# Testing Changes in a Nanobody Against a Cupin Domain-Containing Protein

The target is a cupin domain-containing protein from Spirochaetales: MSMNYFFDKDIEAFDLSDKSKRKTIAHGKNLTTCHLYFEAGGIGEPHKHPQTQVTIVLSGRFEFTLNGDTVLLSSGDSVYIPGNAEHSLVCLEKGELIDVFTPEREDLI

The starting binder is a nanobody, numbered sequentially from its first residue: QVQLVESGGGLVQVGGSLRLSCVVSGSVSFLGSIGWYRQAPGKRREMVADILGTLVTKYAGSVKGRFTISRDNAKKTSYLQMNNVKPEDTGVYYCRLDSFGDYWGQGTQVTVSS

Modelled complex:
């Protein structure tokens, strides 16, 4: 059985904190995509993983830190995160992100 | 475990200045929001100043223009610069970190005298 369509209405969010939640959306063996929702003050804790990641800002304003370098990101901005690079974020204004990982993040499925 | 330790409180004359410090230690990210609250005897604890990330500050109307909040992320420290203090600024000042939990310091007494 092959399932390539992922409908938002059928996906339950996973609460990361009282100020953040995640939906694992389209995914397969070679790629995982997540939709992240943040309230102002929400935090993405410093962490790293072997998968390469791209983060795309859909809305809001974020302070994003990659390997100790912090930049401001807003709607339309994106960041390329090499495998095993430490990264974190602070949500300054309520917003949403798309995270894409390759290869898959089985721990998020 | 997480500790927030305030310092710099004490006696200050009306119109004077005082600088408070809050040092955060332990297994916690120094991210998110850090702020200062105060409580006079018999009154509710009220927000004085707050800084989210490095850029977004908020102040109580009664202190705006007189107090300045800042943070030094390398030292995991927040500062509250209190200028032109008034008798109504007297109280215990508490540091608060909102970062995957709600953390409070033990407080430092500020007493404004004439």
């Amino acid at each position: 059985m092959s399932m390539n369509y992922f409908f938002d209405k059928d996906i339950e969010a996973f609460d990361l904190s009282d100020k953040s939640k995640r939906k694992t959306i389209a995914h397969g063996k070679n790629l995982t995509t997540c939709h992240l929702y943040f309230e102002a003050g929400g935090i993405g804790e410093p962490h790293k993983h072997p998968q390469t990641q791209v983060t795309i800002v859909l809305s809001g304003r974020f302070e994003f830190t990659l390997n100790g370098d912090t930049v401001l990101l807003s709607s339309g901005d994106s960041v390329y995160i090499p495998g095993n690079a430490e990264h974190s974020l602070v949500c300054l204004e309520k917003g949403e992100l798309i995270d894409v990982f390759t290869p898959e993040r089985e721990d998020l499925i | 475990q997480v500790q927030l330790v305030e310092s710099g409180g004490g006696l200050v004359q009306v119109g004077g200045s005082l600088r408070l410090s809050c040092v955060v230690s332990g297994s916690v990210s120094f991210l998110g929001s850090i702020g200062w609250y105060r409580q006079a005897p018999g009154k509710r604890r009220e927000m004085v100043a707050d800084i989210l990330g490095t850029l977004v500050t908020k102040y109580a109307g009664s202190v705006k223009g007189r107090f300045t909040i800042s943070r030094d992320n390398a030292k995991k420290t927040s500062y509250l610069q209190m200028n032109n203090v008034k008798p109504e600024d007297t109280g215990v000042y508490y540091c608060r970190l909102d970062s995957f939990g709600d953390y409070w310091g033990q407080g430092t007494q500020v007493t404004v005298s004439s």

Every structure and binding outcome below comes from computation; none was measured in the laboratory.

## Trial 1: Leu52→Val

Does Leu52→Val, a change in CDR2 of the binder, compromise recognition of the target?

Result: Yes, recognition is predicted to be badly compromised, and the best design so far remains the starting one. Leu52 lies against the target's Ala40, Gly41, Val90 and Leu92. With Val52, the model no longer settles on a trustworthy placement of the binder. Valine is also nonpolar but smaller, so a likely reason is that it fills this greasy site less well.

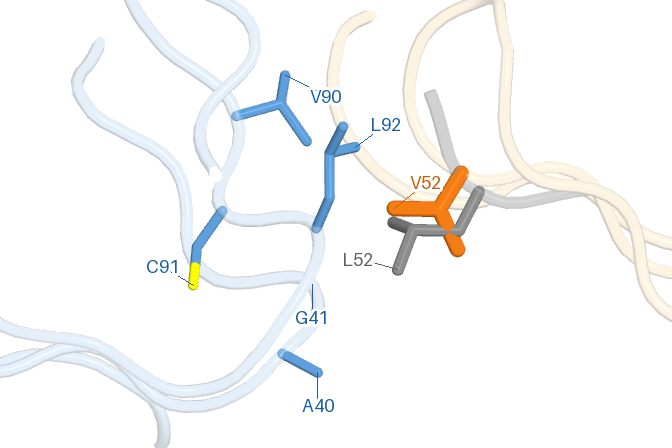
Close-up of Leu52→Val, with the old side chain in gray, the new one in orange and the target's Ala40, Gly41, Val90, Cys91 and Leu92 in blue. Only one of the repeated predictions is pictured each time, with dashes for its possible hydrogen bonds; the text counts only contacts that most of the models share.

## Trial 2: Gly32→Tyr

Suppose Gly32→Tyr were introduced into CDR1 of the binder. What would happen to its binding?

Result: It would probably weaken greatly, according to the prediction, so the change is not kept. Gly32 has no side chain and only grazes the target's Gly41, Ile43 and Val90. Tyr32 leaves the binder without a dependable predicted position on the target. The bulk of tyrosine may simply be too much for a spot where the two proteins already come close.

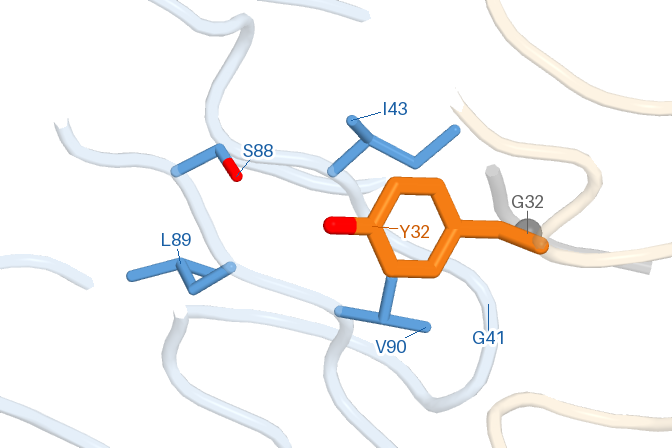
Close-up of Gly32→Tyr, laid onto the earlier design's pose, with the target's Gly41, Ile43, Ser88, Leu89 and Val90.

## Trial 3: Phe100→Pro

Would you expect Phe100→Pro, in CDR3, to help this binder engage the target?

Result: No, engagement seems unaffected in the prediction; the two designs come out about level, and Phe100 stays. Phe100 rests against the target's Ser17, Ile43 and Glu45, whereas Pro100 keeps only the contact with Ile43. The aromatic ring's extra contacts therefore seem to contribute little, perhaps because Ser17 and Glu45 are polar and gain little from a greasy neighbor.

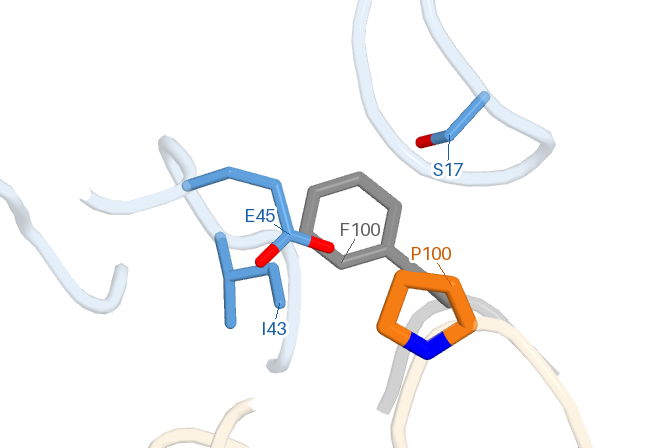
Close-up of Phe100→Pro, with the target's Ser17, Ile43 and Glu45.

## Trial 4: Ser29→Tyr

Does Ser29→Tyr, in CDR1, compromise recognition of the target?

Result: No, recognition is predicted to improve, and Tyr29 is carried forward in the best design so far. The small Ser29 makes only marginal contact with the target's Glu45 and Pro46. Tyr29 lies firmly against both. A larger, aromatic side chain probably covers more of this loop than serine can.

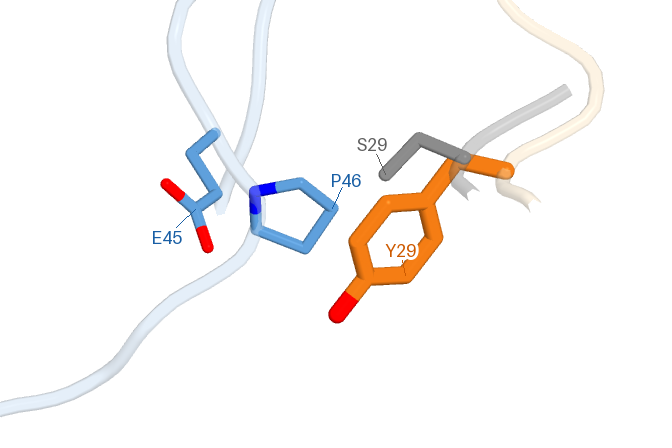
Close-up of Ser29→Tyr, with the target's Glu45 and Pro46.

## Trial 5: Ile34→Met

Suppose Ile34→Met were introduced at the end of CDR1. What would happen to the binder's binding?

Result: It would probably weaken, the prediction says, and Ile34 is retained. Neither Ile34 nor Met34 makes a lasting contact with the target, so the contacts do not explain the loss. An indirect effect, through the way the longer, more flexible methionine fits within the binder itself, is possible but not shown.

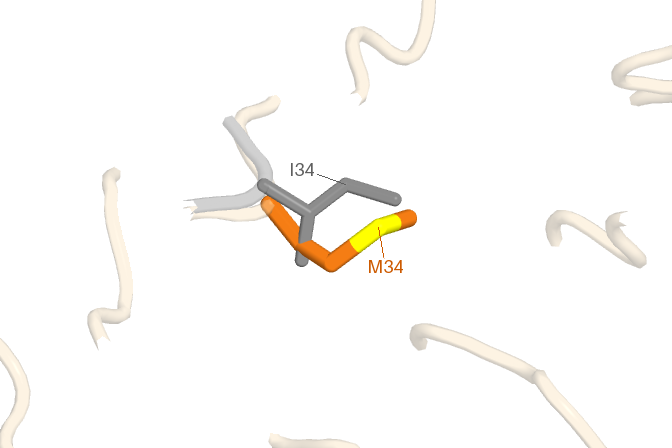
Close-up of Ile34→Met, where no target residue is close enough to be drawn.

## Trial 6: Gly32→Phe

Would you expect Gly32→Phe, in CDR1, to help this binder engage the target?

Result: No, it should hinder engagement severely, by prediction, and the best design so far keeps Gly32. The glycine lightly touches the target's Ile43 and Val90. Those neighbors are nonpolar, so phenylalanine might look well matched in character, yet the model finds no reliable arrangement with it. Size is the likelier problem than polarity.

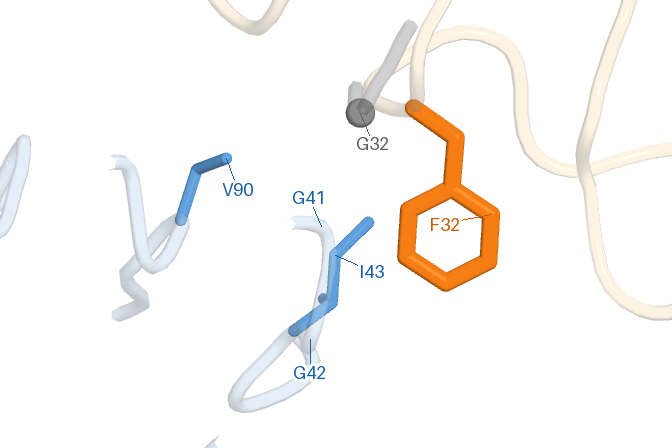
Close-up of Gly32→Phe, with the target's Gly41, Gly42, Ile43 and Val90.

## Trial 7: Gly32→Val

Does Gly32→Val, a smaller addition at the same CDR1 position, compromise recognition of the target?

Result: Yes, recognition is predicted to be strongly compromised, and the change is dropped. Gly32 sits beside the target's Ile43 and Val90 with only slight contact. Val32 has no aromatic ring, but the predicted placement of the binder still becomes unreliable. Even a modest nonpolar side chain appears to be too large here.

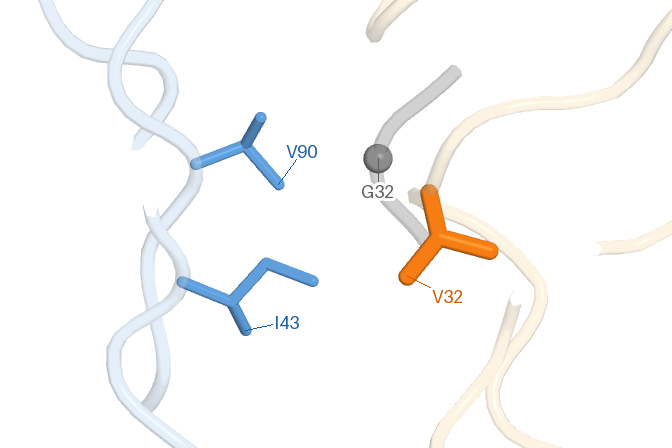
Close-up of Gly32→Val, with the target's Ile43 and Val90.

## Trial 8: Gly32→Thr

Suppose Gly32→Thr were introduced into CDR1. What would happen to the binder's binding?

Result: It would probably weaken greatly, as predicted, so Gly32 stays in the best design so far. Threonine is close to valine in size but carries a hydroxyl group. Gly32's faint contacts with the target's Ile43 and Val90 again give way to an untrustworthy pose. Adding polarity does not rescue the position, which fits the inference that any added bulk is the difficulty.

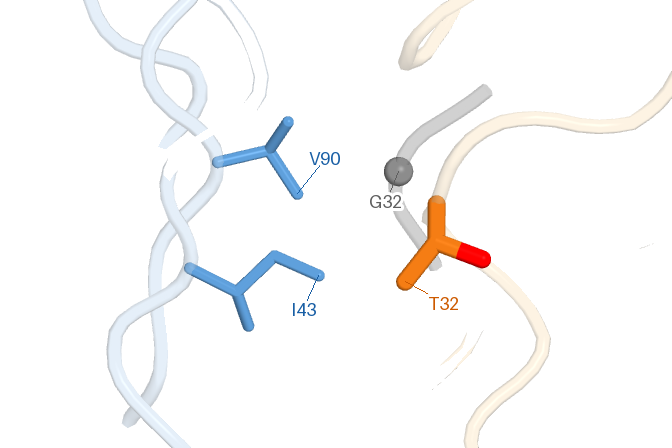
Close-up of Gly32→Thr, with the target's Ile43 and Val90.

## Trial 9: Thr54→Tyr

Would you expect Thr54→Tyr, in CDR2, to help this binder engage the target?

Result: No, it should hinder engagement, according to the prediction, and Thr54 is kept. Thr54 hydrogen-bonds to the target's Glu63 through both its backbone and its side chain, and also rests against it. Tyr54 keeps the backbone bond and the close contact but loses the side-chain bond. Losing that polar link to a charged residue is a plausible reason for the decline.

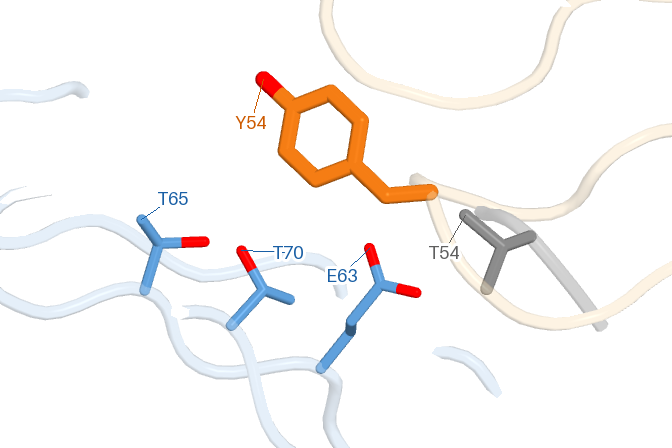
Close-up of Thr54→Tyr, with the target's Glu63, Thr65 and Thr70.

## Trial 10: Leu55→Ile

Does Leu55→Ile, in CDR2, compromise recognition of the target?

Result: No, recognition is predicted to improve, and Ile55 joins Tyr29 in the best design so far. Both the old and the new side chain lie against the target's Leu72 and Leu92. Leucine and isoleucine are equally greasy and differ only in shape, so a better fit is conceivable, but the contacts themselves do not account for the gain.

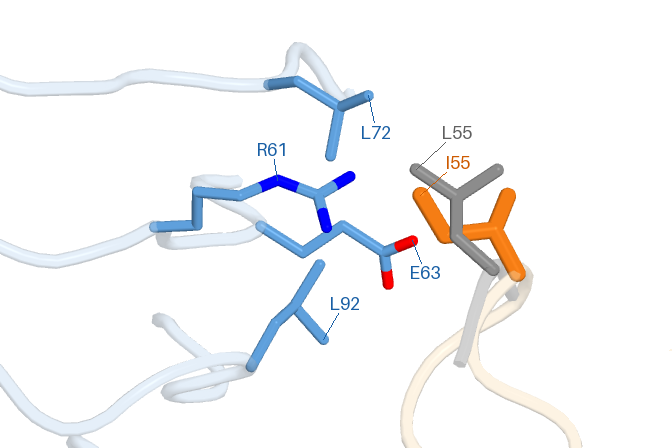
Close-up of Leu55→Ile, with the target's Arg61, Glu63, Leu72 and Leu92.

## Trial 11: Val56→Asn

Suppose Val56→Asn were introduced into CDR2. What would happen to the binder's binding?

Result: It would probably weaken, by prediction, so Val56 remains. Val56 rests against the target's Leu92. Asn56 replaces that contact with a side-chain hydrogen bond to Leu92's backbone, while the binder's Leu52 gains a contact with the target's Val90. Neither gain appears to make up for the change, perhaps because polar asparagine suits a greasy neighbor less well than valine does.

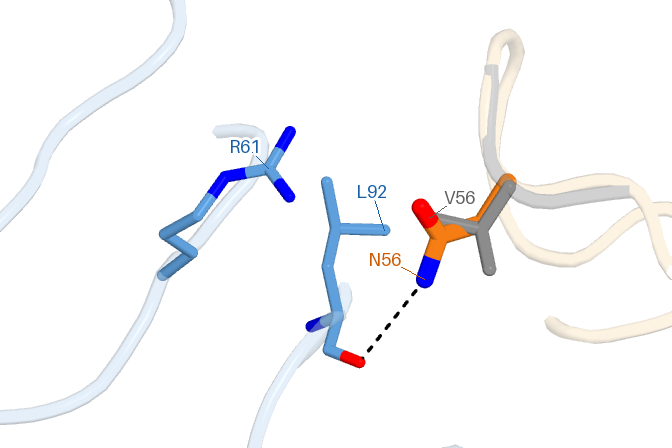
Close-up of Val56→Asn, with the target's Arg61 and Leu92.

## Trial 12: Gly32→Tyr, Leu52→Val, Ile55→Met and Asp98→Tyr

Would you expect Gly32→Tyr in CDR1, Leu52→Val and Ile55→Met in CDR2, and Asp98→Tyr in CDR3, made together, to help this binder engage the target?

Result: No, the set should hinder engagement severely, the prediction says, and none of it is kept. Before the changes, Gly32 skims the target's Ile43 and Val90, Leu52 covers Ala40, Gly41 and Leu92, Ile55 meets Leu72 and Leu92, and Asp98 forms a salt bridge with Lys19. Afterwards, no placement can be trusted. Gly32→Tyr and Leu52→Val each do great harm alone in earlier trials, so either may be enough; the shares of Ile55→Met and Asp98→Tyr cannot be separated.

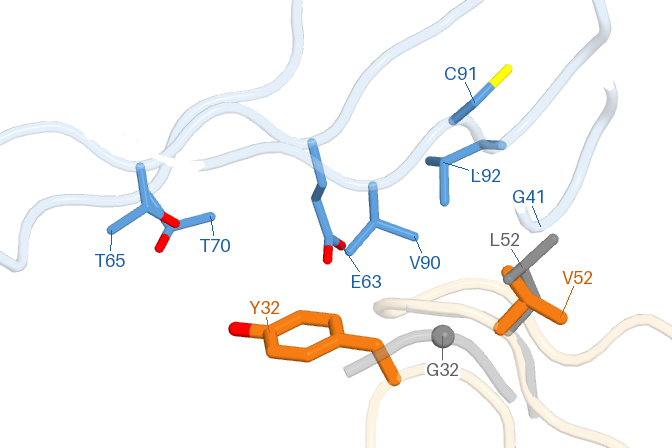
Close-up of Gly32→Tyr and Leu52→Val, laid onto the earlier design's pose, with the target's Gly41, Glu63, Thr65, Thr70, Val90, Cys91 and Leu92.

## Trial 13: Leu31→Ala, Gly32→Gln, Thr54→Asp and Phe100→Tyr

Does the combination of Leu31→Ala and Gly32→Gln in CDR1, Thr54→Asp in CDR2 and Phe100→Tyr in CDR3 compromise recognition of the target?

Result: Yes, recognition is predicted to be severely compromised, and the best design so far is unchanged. Leu31 starts against the target's Ile43, Pro46 and Val90, Gly32 barely meets Ile43 and Val90, Thr54 bonds to Glu63, and Phe100 touches Ile43 and Glu45. The new set yields no dependable pose. Asp54 would bring a negative charge near the negative Glu63, a possible contributor, but the trial cannot divide the blame among the four.

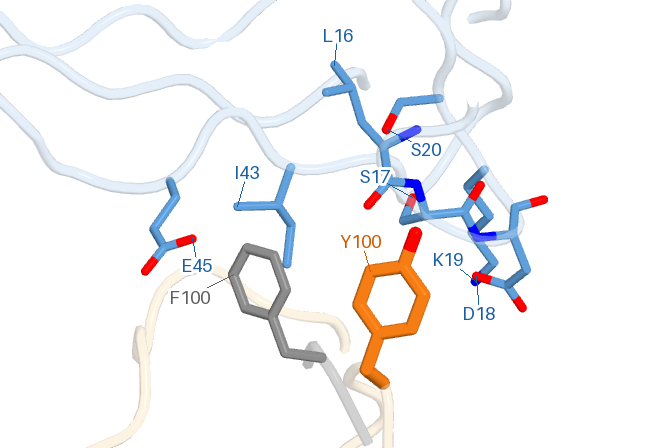
Close-up of Phe100→Tyr, laid onto the earlier design's pose, with the target's Leu16, Ser17, Asp18, Lys19, Ser20, Ile43 and Glu45.

## Trial 14: Ser33→Pro, Ile34→Val, Leu52→Ile and Lys58→Asn

Suppose Ser33→Pro and Ile34→Val in CDR1 were introduced with Leu52→Ile and Lys58→Asn in CDR2. What would happen to the binder's binding?

Result: It would likely improve, by prediction, and all four changes enter the best design so far. Ser33 has no lasting target contact, while Pro33 rests against Gly41. Ile52 keeps Leu52's contacts with Ala40, Gly41 and Leu92. Positions 34 and 58 make no steady contact before or after. The new nonpolar contact from Pro33 may help, but the gain belongs to the group and cannot be credited to one member.

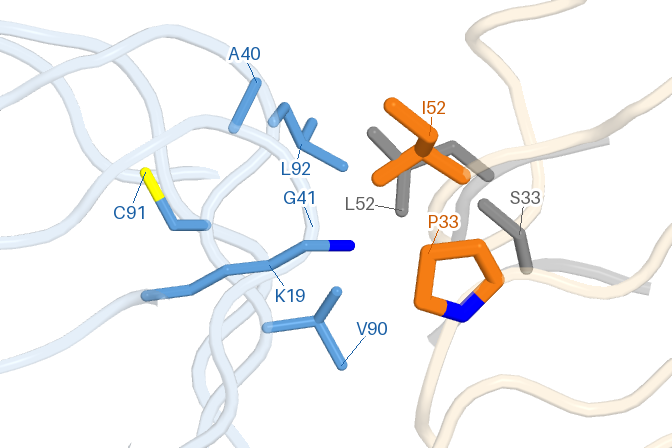
Close-up of Leu52→Ile and Ser33→Pro, with the target's Lys19, Ala40, Gly41, Val90, Cys91 and Leu92.

## Trial 15: Phe100→Asn

Would you expect Phe100→Asn, in CDR3, to help this binder engage the target?

Result: Yes, it should help, according to the prediction, and Asn100 is carried forward. Phe100 lies against the target's Ile43 and Glu45. Asn100 still touches Ile43 and forms a hydrogen bond to Glu45, although the binder's Leu31 loses its contact with Pro46. A polar side chain probably suits the charged Glu45 better than a greasy ring.

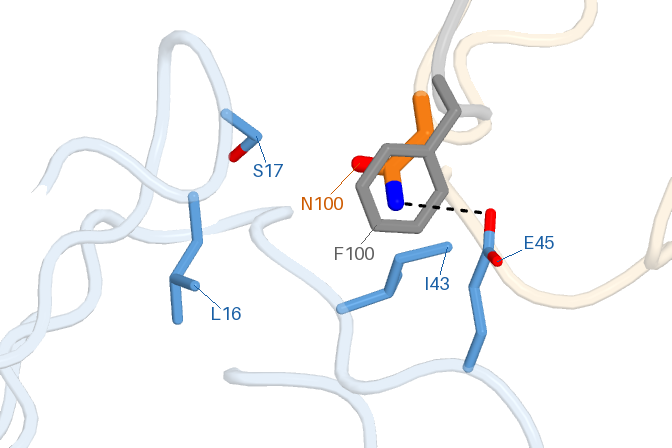
Close-up of Phe100→Asn, with the target's Leu16, Ser17, Ile43 and Glu45.

## Trial 16: Leu31→Tyr

Does Leu31→Tyr, in CDR1, compromise recognition of the target?

Result: Yes, recognition is predicted to be greatly compromised, and Leu31 stays. Leu31 sits snugly against the target's Ile43 and Val90. Tyr31 loses Ile43 and retains only a glancing touch on Val90. The bulkier, more polar tyrosine seems unable to settle into the place that leucine occupies.

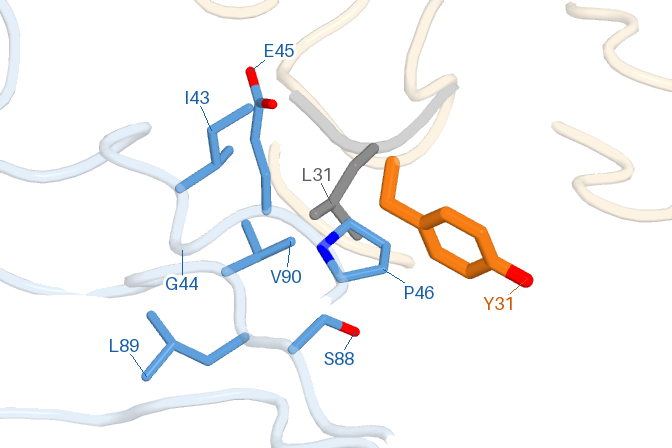
Close-up of Leu31→Tyr, with the target's Ile43, Gly44, Glu45, Pro46, Ser88, Leu89 and Val90.

## Trial 17: Pro33→Leu

Suppose Pro33→Leu were introduced into CDR1. What would happen to the binder's binding?

Result: It would probably weaken, as predicted, so Pro33 is retained. Pro33 rests against the target's Gly41, a contact that Leu33 does not hold steadily. The binder's Leu31 regains contact with Pro46, but this does not offset the decline. Leucine is just as nonpolar, so proline's compact shape may be what suits the site.

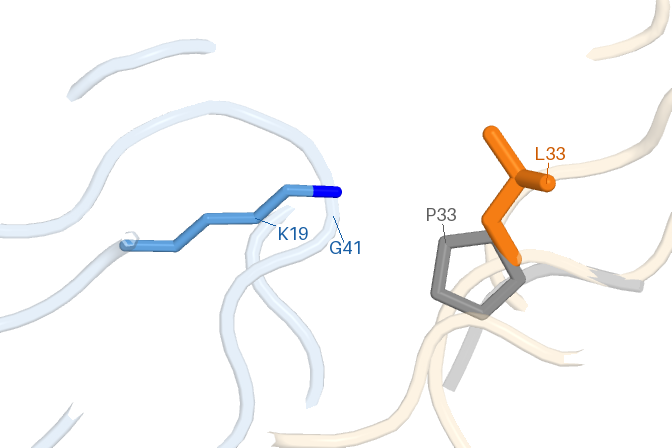
Close-up of Pro33→Leu, with the target's Lys19 and Gly41.

## The best design overall

The best design is the one reached in trial 15. It carries Ser29→Tyr, Ser33→Pro, Ile34→Val, Leu52→Ile, Leu55→Ile, Lys58→Asn and Phe100→Asn, and is predicted to bind far better than the starting nanobody, through a confidently modelled interface: QVQLVESGGGLVQVGGSLRLSCVVSGSVYFLGPVGWYRQAPGKRREMVADIIGTIVTNYAGSVKGRFTISRDNAKKTSYLQMNNVKPEDTGVYYCRLDSNGDYWGQGTQVTVSS

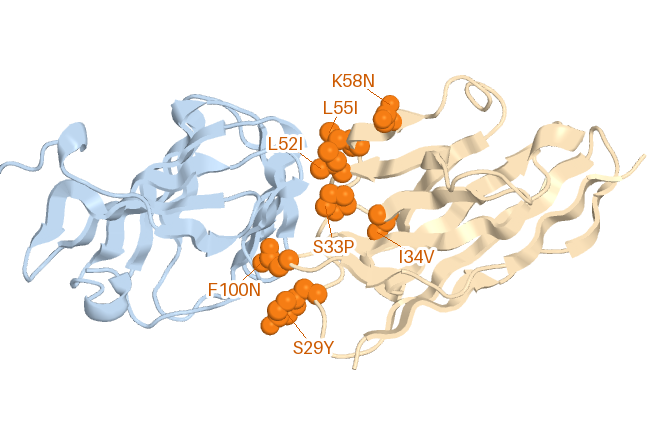
The whole final complex, with the target in pale blue, the binder in pale orange and the side chains that differ from the start as orange spheres.

## What this target wants from a binder

The predictions favor a nonpolar center with polar contacts around it. Leu31 serves the target's Ile43 and Val90, and tyrosine is a poor substitute. Position 52 needs a nonpolar side chain that fills the site by Ala40, Gly41 and Leu92: valine fails in the starting design, while isoleucine succeeds, though only as part of a group. Ile55 is favored over leucine beside Leu72 and Leu92, and Val56 over asparagine beside Leu92.

At the edges, Tyr29 covers Glu45 and Pro46 better than serine. Thr54 is favored for its paired hydrogen bonds to Glu63. Asn100 combines contact with Ile43 and a hydrogen bond to Glu45, and is favored over phenylalanine, which ranks level with proline. Asp98 offers a salt bridge to Lys19 and seems worth keeping, although its loss is tested only alongside other changes.

Position 32 should stay glycine: tyrosine, phenylalanine, valine and threonine all do great predicted harm alone. Pro33 arrives in a group, but replacing it with leucine weakens the prediction. Position 34 deserves care even without target contact, since methionine is unfavorable there; the separate effects of Val34 and Asn58 remain unknown. Above all, the predictions advise against adding bulk at Gly32 or trading a well-fitted nonpolar contact for a polar one without checking what is lost.